The target was the transcriptional regulatory protein DegU from Amycolatopsis.

Target sequence: MNNSIGSSETAARASVAVAVHSSDVMSKLGMTRLLAAERRFKLLTEASEFAAADVILLIEESVRGETLALPERIRAASPLKTPPRCVIVADDCPESLLLPAIGCGLAALLPRGEIDTGALIRTIAGVSRGAVDLPPPLQACLLAELDRVVNEVLKPRGIMLSGVSAREREVLRLLAEGCDTDEIAAELVYSRSLIKNIIREVMDRYGLRNRSHAVAYAIRRGII

Starting minibinder sequence: MSIRKRRLLDKLQDLIKQLEGMKKFEYEAAYESYEEVEDMDEIDWLSAELDIKIAKHDKKMNQ

The predicted pose of the binder on its target:
Amino acid sequence: MNNSIGSSETAARASVAVAVHSSDVMSKLGMTRLLAAERRFKLLTEASEFAAADVILLIEESVRGETLALPERIRAASPLKTPPRCVIVADDCPESLLLPAIGCGLAALLPRGEIDTGALIRTIAGVSRGAVDLPPPLQACLLAELDRVVNEVLKPRGIMLSGVSAREREVLRLLAEGCDTDEIAAELVYSRSLIKNIIREVMDRYGLRNRSHAVAYAIRRGII
Amino acid sequence: MSIRKRRLLDKLQDLIKQLEGMKKFEYEAAYESYEEVEDMDEIDWLSAELDIKIAKHDKKMNQ
Repeated sequence: MNNSIGSSETAARASVAVAVHSSDVMSKLGMTRLLAAERRFKLLTEASEFAAADVILLIEESVRGETLALPERIRAASPLKTPPRCVIVADDCPESLLLPAIGCGLAALLPRGEIDTGALIRTIAGVSRGAVDLPPPLQACLLAELDRVVNEVLKPRGIMLSGVSAREREVLRLLAEGCDTDEIAAELVYSRSLIKNIIREVMDRYGLRNRSHAVAYAIRRGII
Repeated sequence: MSIRKRRLLDKLQDLIKQLEGMKKFEYEAAYESYEEVEDMDEIDWLSAELDIKIAKHDKKMNQ
């Protein structure tokens, strides 16, 4: 197996596929023309092409519930390991839609009255590499909502932010240290059958085939 | 250039003068695409669509 594949793929991967959409046809046409000079971008302008996007660009006067349906569909259909993120250029986004937009992949929300083409190009390129550009009120909203979820949803259920309970994490940690079921039960002062059930539930939750797989998963995901 | 195409482009230019920010840049760039349209049926369709956008813009400015 030679590295010539890497060289050809590197040239192809230098291009960022950008899905361009607006409910306003003139905005779509104009934006497509403005971005066409940027050779780093491959512009996708037809819905049939959108599944291939690395970044989703939406241009709207106001973000509405229906605006968010398109990025949901594109992300669901995406073959990418990490689904594409969304850049929205808008005059207005109702406060009630800010968190739903994050759930649909929003990485940048840009005020249409305050940006220029150069700033937009830099934002799209940054988002393709994992950057975010959210206004301070949305950043504050996200932190408040995360705090609410942790305190009102996760903590009452004994769930850590990692998605496993503290008890489940300790079982996984002891598995990673090489402990068998009896040793884990003794260490945690639980029954053997409870330990087995905990391990089974974690494996079922994440589609893990065996205990070694569960340990590897936990380490890779930072659970332990 | 045809009289109908000139009228389309003049209407679009008048709308663009009223726009600000990125929307103005978008519509200025779209103007270049409209200059490339040669089919008269398409020009008529675009003119009708532009009239709708102008009416919506005028209504919004009066609020």

All structures and outcomes described here were computed predictions, and none was tested by experiment.

## Ala29 to Leu

In the first mutant, Leu replaced Ala29, which lay in the binder's second helix against target Gly30, Arg33 and Leu34. Following this replacement, the binder was predicted to hold the target less tightly, and the starting design remained the parent sequence.

Leu met the same three residues, but nearby contacts shifted, and binder Met22 lost its backbone hydrogen bond to target Arg112. A larger side chain opposite the glycine probably hindered the close approach of the two helices.

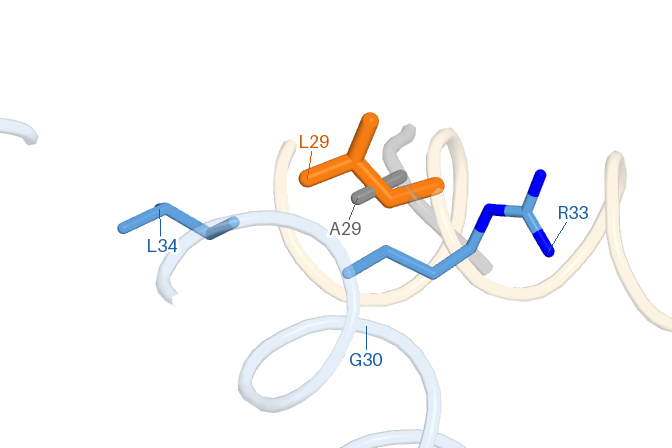
Ala29 to Leu beside target Gly30, Arg33 and Leu34, with the old side chain gray, the new one orange and the target residues blue. The close-ups each come from a single predicted structure, whose polar contacts are dashed; a bond that most other predictions lack is treated as absent in the text.

## Tyr27 to Asn

Binder Tyr27, also in the second helix, hydrogen-bonded to target Asp24 and rested against both Asp24 and Met26. Owing to its replacement by Asn, the modelled complex weakened greatly, and Tyr was retained.

The mutant could not be placed on the target with confidence. Asn can form hydrogen bonds, but it presumably lacked the reach and broad surface of the aromatic ring.

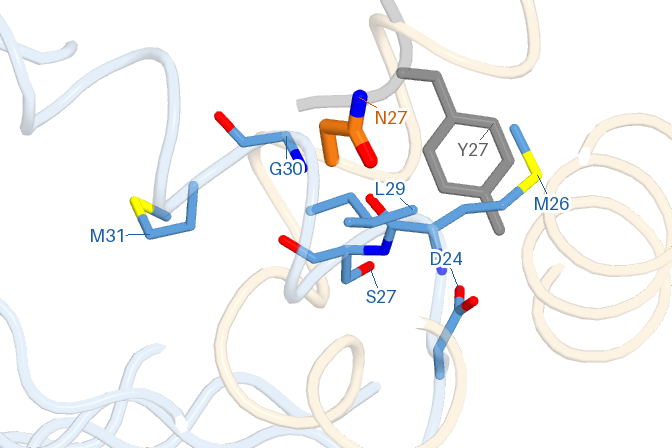
Tyr27 to Asn, superimposed on the parent's pose near target Asp24, Met26 and Ser27.

## Ser33 to Val and Lys53 to His

Binder Ser33 hydrogen-bonded to target Arg33, while Lys53, in the binder's third helix, formed a salt bridge with target Asp24 and touched Met26. The mutant bearing Val33 and His53 behaved in the predictions as an improved binder and became the parent sequence.

Val33 lay against target Arg33, and His53 hydrogen-bonded to target Asp24 while contacting both it and Met26. Better packing may have outweighed the lost polar interactions, although neither replacement could be credited alone.

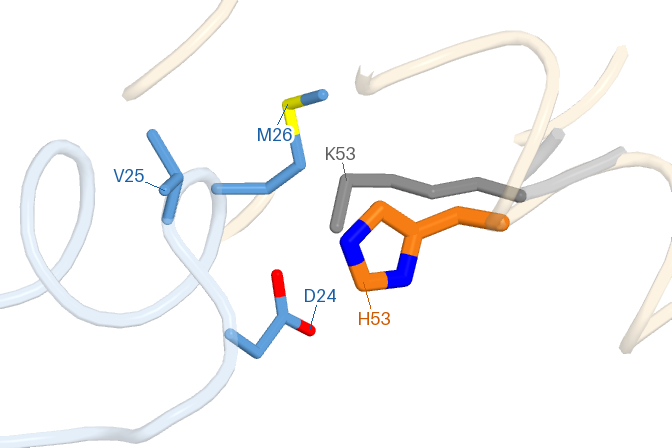
Lys53 to His beside target Asp24, Val25 and Met26.

## Ala29 to Thr

Binder Ala29, still facing target Gly30, Arg33 and Leu34, was next replaced by Thr. Judged against the parent sequence, this conferred greatly diminished predicted binding, so Ala stayed.

Thr kept the same neighbours, but the salt bridge from binder Glu32 to target Arg33 disappeared. Together with the Leu mutant, this suggested a site with little spare room. Thr also branches next to the backbone and carries a hydroxyl, both potentially costly between closely packed helices.

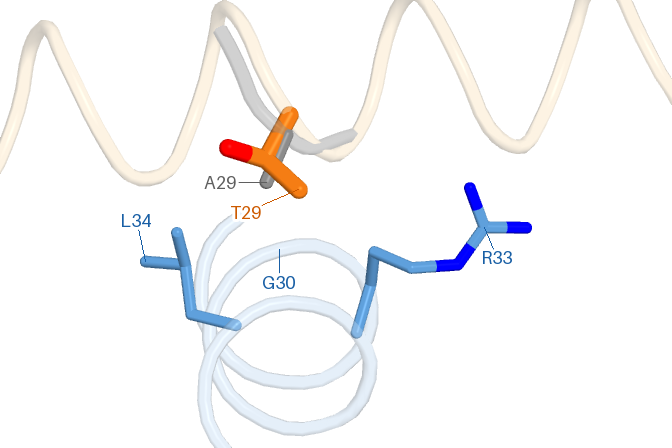
Ala29 to Thr opposite target Gly30, Arg33 and Leu34.

## His53 to Val

Val replaced binder His53, which had touched target Met26 and hydrogen-bonded to Asp24. Computed binding after the replacement was about the same, and the parent sequence kept His.

Val only grazed those two residues. The histidine's interactions apparently brought little net benefit, perhaps because a surface hydrogen bond must compete with water.

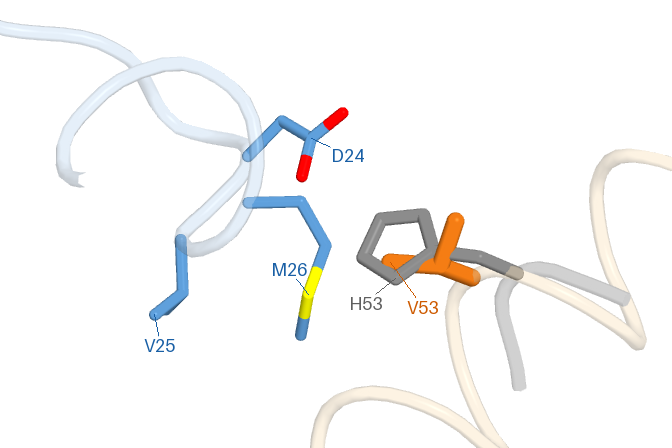
His53 to Val near target Asp24, Val25 and Met26.

## Leu50 to Ala

Leu50, in the binder's third helix, leaned on target Met26. Following its replacement by Ala, the binder was expected to bind less tightly, and the change was dropped.

Ala made no consistent contact with the target. Binder Trp45 lost its contact with target Val25, and binder His53 its packing against target Asp24 and Met26. Binder Asp51 and Ile52 now met target Val25 and Met26, respectively, suggesting that Leu50 had helped to orient the helix.

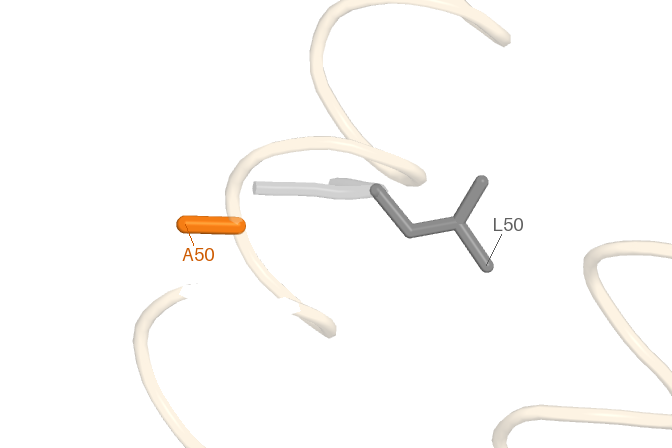
Leu50 to Ala, with the parent superimposed on the new pose and no target residue near enough to draw.

## Met22 to Glu

Met22, in the binder's second helix, nestled among target Met31, Arg112, Ile115, Asp116 and Thr117, with a backbone hydrogen bond to Arg112. Owing to its replacement by Glu, the complex was predicted to weaken sharply, and Met was kept.

Glu retained only the packing against target Arg112 and Ile115. A carboxylate was probably expensive to strip of water in this partly hydrophobic site, and target Asp116 may also have repelled it.

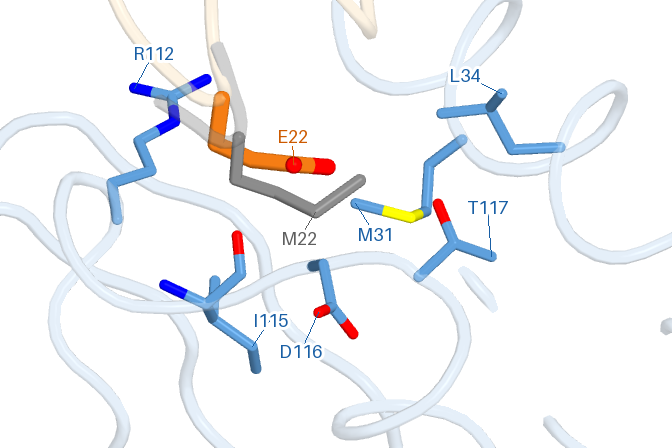
Met22 to Glu among target Met31, Arg112, Ile115, Asp116 and Thr117.

## His53 to Gln

Binder His53, with its hydrogen bond to target Asp24 and its contact with Met26, was this time replaced by Gln. The mutant behaved as an improved binder in the model and was adopted as the parent sequence.

Gln lay against both residues without the hydrogen bond, agreeing with the Val mutant that this bond was dispensable. Its flexible, neutral side chain may have fitted more comfortably, but the contacts alone did not explain the gain.

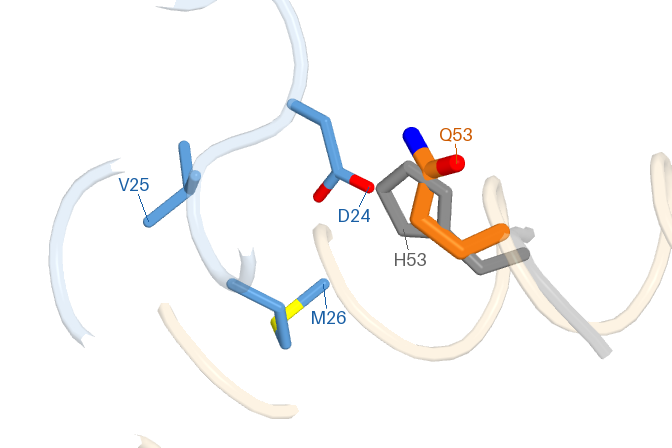
His53 to Gln beside target Asp24, Val25 and Met26.

## Lys17 to Asp

Lys17, in the binder's first helix, had no lasting contact with the target. Judged against the parent sequence, its replacement by Asp conferred essentially no change in predicted binding and was not carried forward.

Asp likewise found no partner, so the charge reversal probably lay too far from the interface to matter.

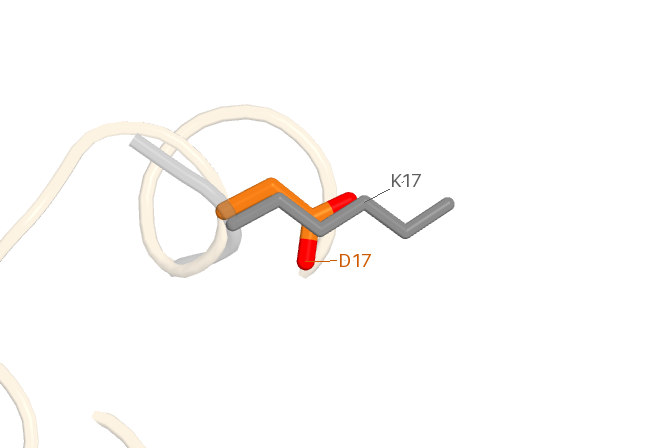
Lys17 to Asp, with no target residue close enough to show.

## Lys59 to Ala

Ala replaced Lys59, a residue of the binder's third helix that also lacked a regular partner on the target. Modelled binding afterwards was much the same, and the parent sequence stood.

Ala did not engage the target either, consistent with a position that contributed little to recognition.

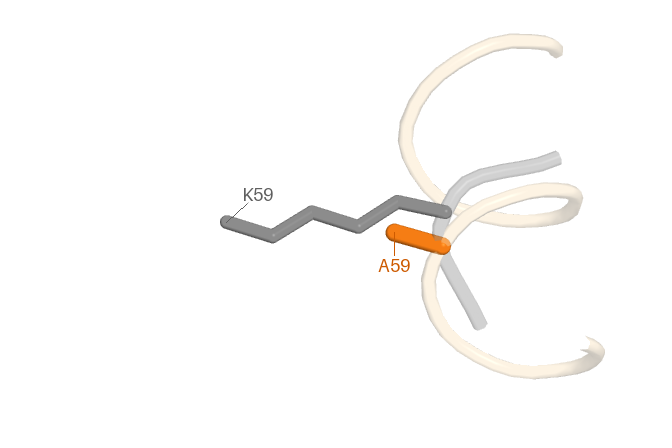
Lys59 to Ala, with no target residue within drawing distance.

## Lys23 to Thr

Lys23, in the binder's second helix, lay against target Arg112 despite their shared positive charge. Following its replacement by Thr, the binder was predicted to bind far less tightly, and Lys remained.

Thr scarcely reached Arg112, and neighbouring binder Met22 lost its backbone hydrogen bond to that residue. The packing supplied by the long lysine side chain seemed to be worth more than relief from charge repulsion.

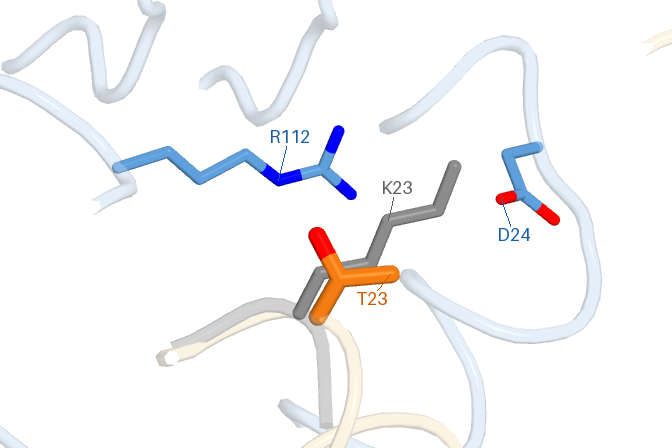
Lys23 to Thr near target Asp24 and Arg112.

## Phe25 to Tyr and Tyr27 to Phe

This mutant added a hydroxyl to binder Phe25, which touched target Asp116, and removed one from binder Tyr27, which engaged target Asp24 and Met26. Owing to the pair of replacements, the computed complex weakened, and neither was kept.

Tyr25 still touched Asp116, whereas Phe27 kept Met26 but lost both its hydrogen bond and its packing with Asp24. That loss was a plausible cause, despite a new hydrogen bond from binder Gln53 to Asp24, but the two replacements were not tried separately.

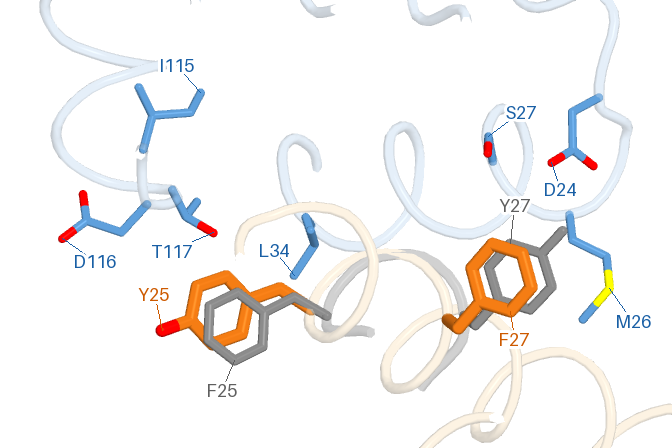
Phe25 to Tyr and Tyr27 to Phe, with target residues including Asp24, Met26 and Asp116.

## Phe25 to Leu and Tyr34 to Lys

Two aromatic residues of the binder's second helix were replaced: Phe25, beside target Asp116, by Leu, and Tyr34, against target Met26 and Leu29, by Lys. The mutant behaved in the predictions as a severely compromised binder and was set aside.

No reliable bound arrangement emerged. Removing two rings while placing a charge beside hydrophobic target residues may have been too disruptive, though the share of each replacement was unknown.

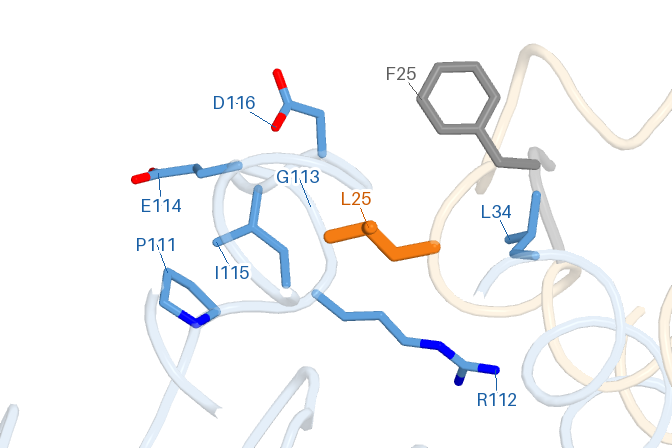
Phe25 to Leu, overlaid on the parent's pose near target Leu34, Ile115 and Asp116.

## Leu46 to Val and Glu49 to Gly

In the binder's third helix, Leu46 only brushed target Val25 and Leu29, while binder Glu49 rested on Val25. Judged against the parent sequence, replacing them with Val and Gly, respectively, conferred much poorer predicted binding, and both changes were discarded.

The mutant's position on the target was too uncertain to assign contacts. Gly and Val both favor helices less than the residues they replaced, so a destabilized helix may have compounded any lost packing.

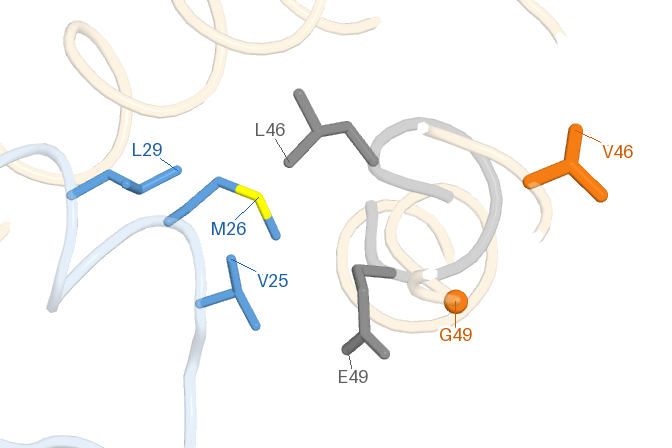
Leu46 to Val and Glu49 to Gly, overlaid on the parent's pose beside target Val25, Met26 and Leu29.

## Met22 to Leu

Leu replaced binder Met22, which in this parent sequence contacted target Met31, Arg112, Ile115 and Asp116. Predicted binding after the replacement was about the same, and Met stayed in place.

Leu preserved all those contacts and the backbone hydrogen bond to Arg112. Set beside the Glu mutant, this implied that the site needed a hydrophobic side chain of suitable size more than methionine itself.

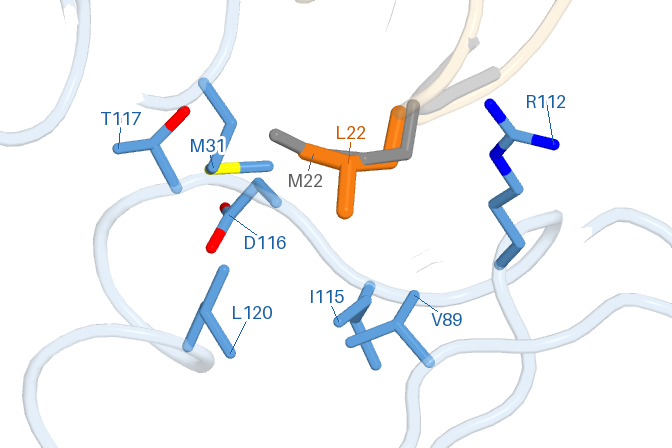
Met22 to Leu among target Met31, Arg112, Ile115 and Asp116.

## Tyr34 to Ile

Binder Tyr34 lay across target Met26 and Leu29. Following its replacement by Ile, the binder was predicted to bind more tightly, and this mutant became the parent sequence.

Ile kept the contact with Met26 but not with Leu29, and binder Leu46 now settled against Met26 as well. A compact hydrophobic side chain may have allowed the second and third helices to close more snugly around the target methionine.

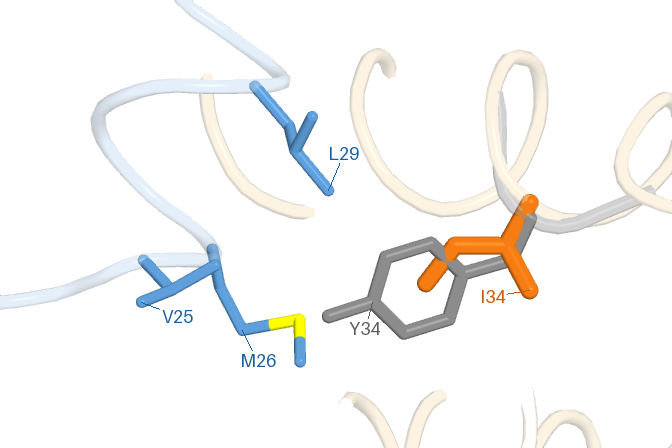
Tyr34 to Ile beside target Val25, Met26 and Leu29.

## Glu26 to Tyr

Glu26, in the binder's second helix, touched target Ser27 and Met31, hydrogen-bonded to Ser27 and formed a salt bridge with Arg112. Owing to its replacement by Tyr, the modelled complex weakened, and Glu was retained.

Tyr spread across target Ser27, Gly30, Met31 and Ile59 but made neither polar interaction, and binder Lys23 no longer rested on target Arg112. The wider contact apparently could not compensate for losing a well-paired carboxylate.

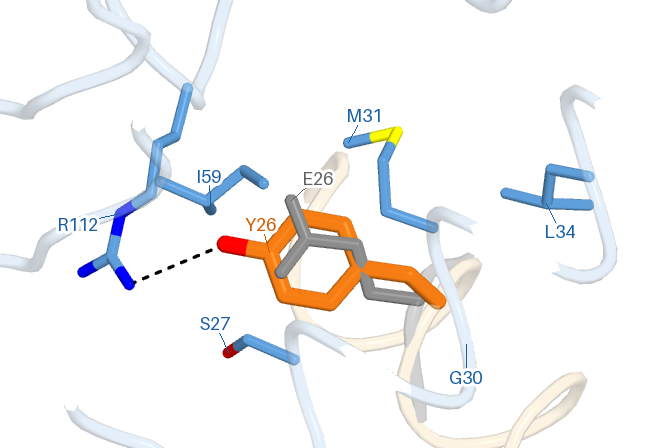
Glu26 to Tyr among target Ser27, Gly30, Met31, Ile59 and Arg112.

## The preferred sequence

The best design overall carried Ser33 to Val, Lys53 to Gln (by way of His) and Tyr34 to Ile. Its predicted binding was far better than that of the starting design, and its interface was modelled with confidence.

Final sequence: MSIRKRRLLDKLQDLIKQLEGMKKFEYEAAYEVIEEVEDMDEIDWLSAELDIQIAKHDKKMNQ

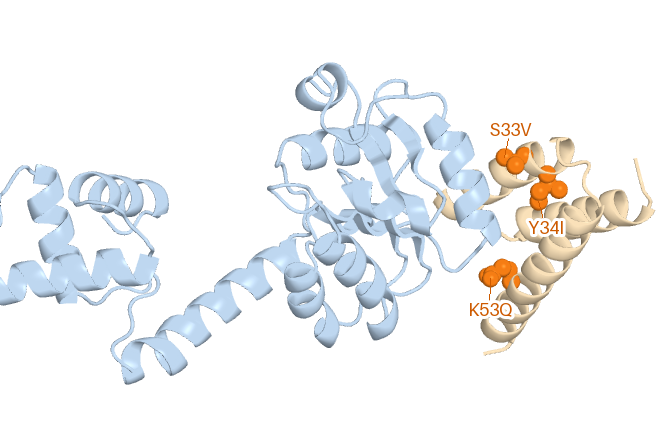
The whole final complex, with the target pale blue, the binder pale orange and the side chains that differ from the start as orange spheres.

The predictions favored a binder that surrounded target Met26 with nonpolar surface, supplied by Tyr27, Ala30 and Ile34 of the second helix and Leu46 and Leu50 of the third. Beside this cluster, binder Trp45 and Glu49 covered target Val25, and Gln was the preferred residue at binder position 53, against target Asp24. A second site, near target Met31 and Ile115, suited hydrophobic Met or Leu at binder position 22, while position 29 did best with a small Ala opposite target Gly30.

Among polar groups, the predictions favored binder Glu26 paired with target Ser27 and Arg112, binder Tyr27 hydrogen-bonded to target Asp24, and the long binder Lys23 alongside Arg112. Binder Glu32 and Glu36 formed salt bridges with target Arg33, which binder Val33 also touched, and binder Lys60 paired with target Glu61, although these salt bridges were not probed directly.

The predictions argued against enlarging binder position 29, placing an acid at 22, shortening 23, 27 or 50, and trading the carboxylate at 26 for a ring. They also disfavored the paired replacements that removed the rings at 25 and 34, moved a hydroxyl from 27 to 25, or put poor helix formers at 46 and 49.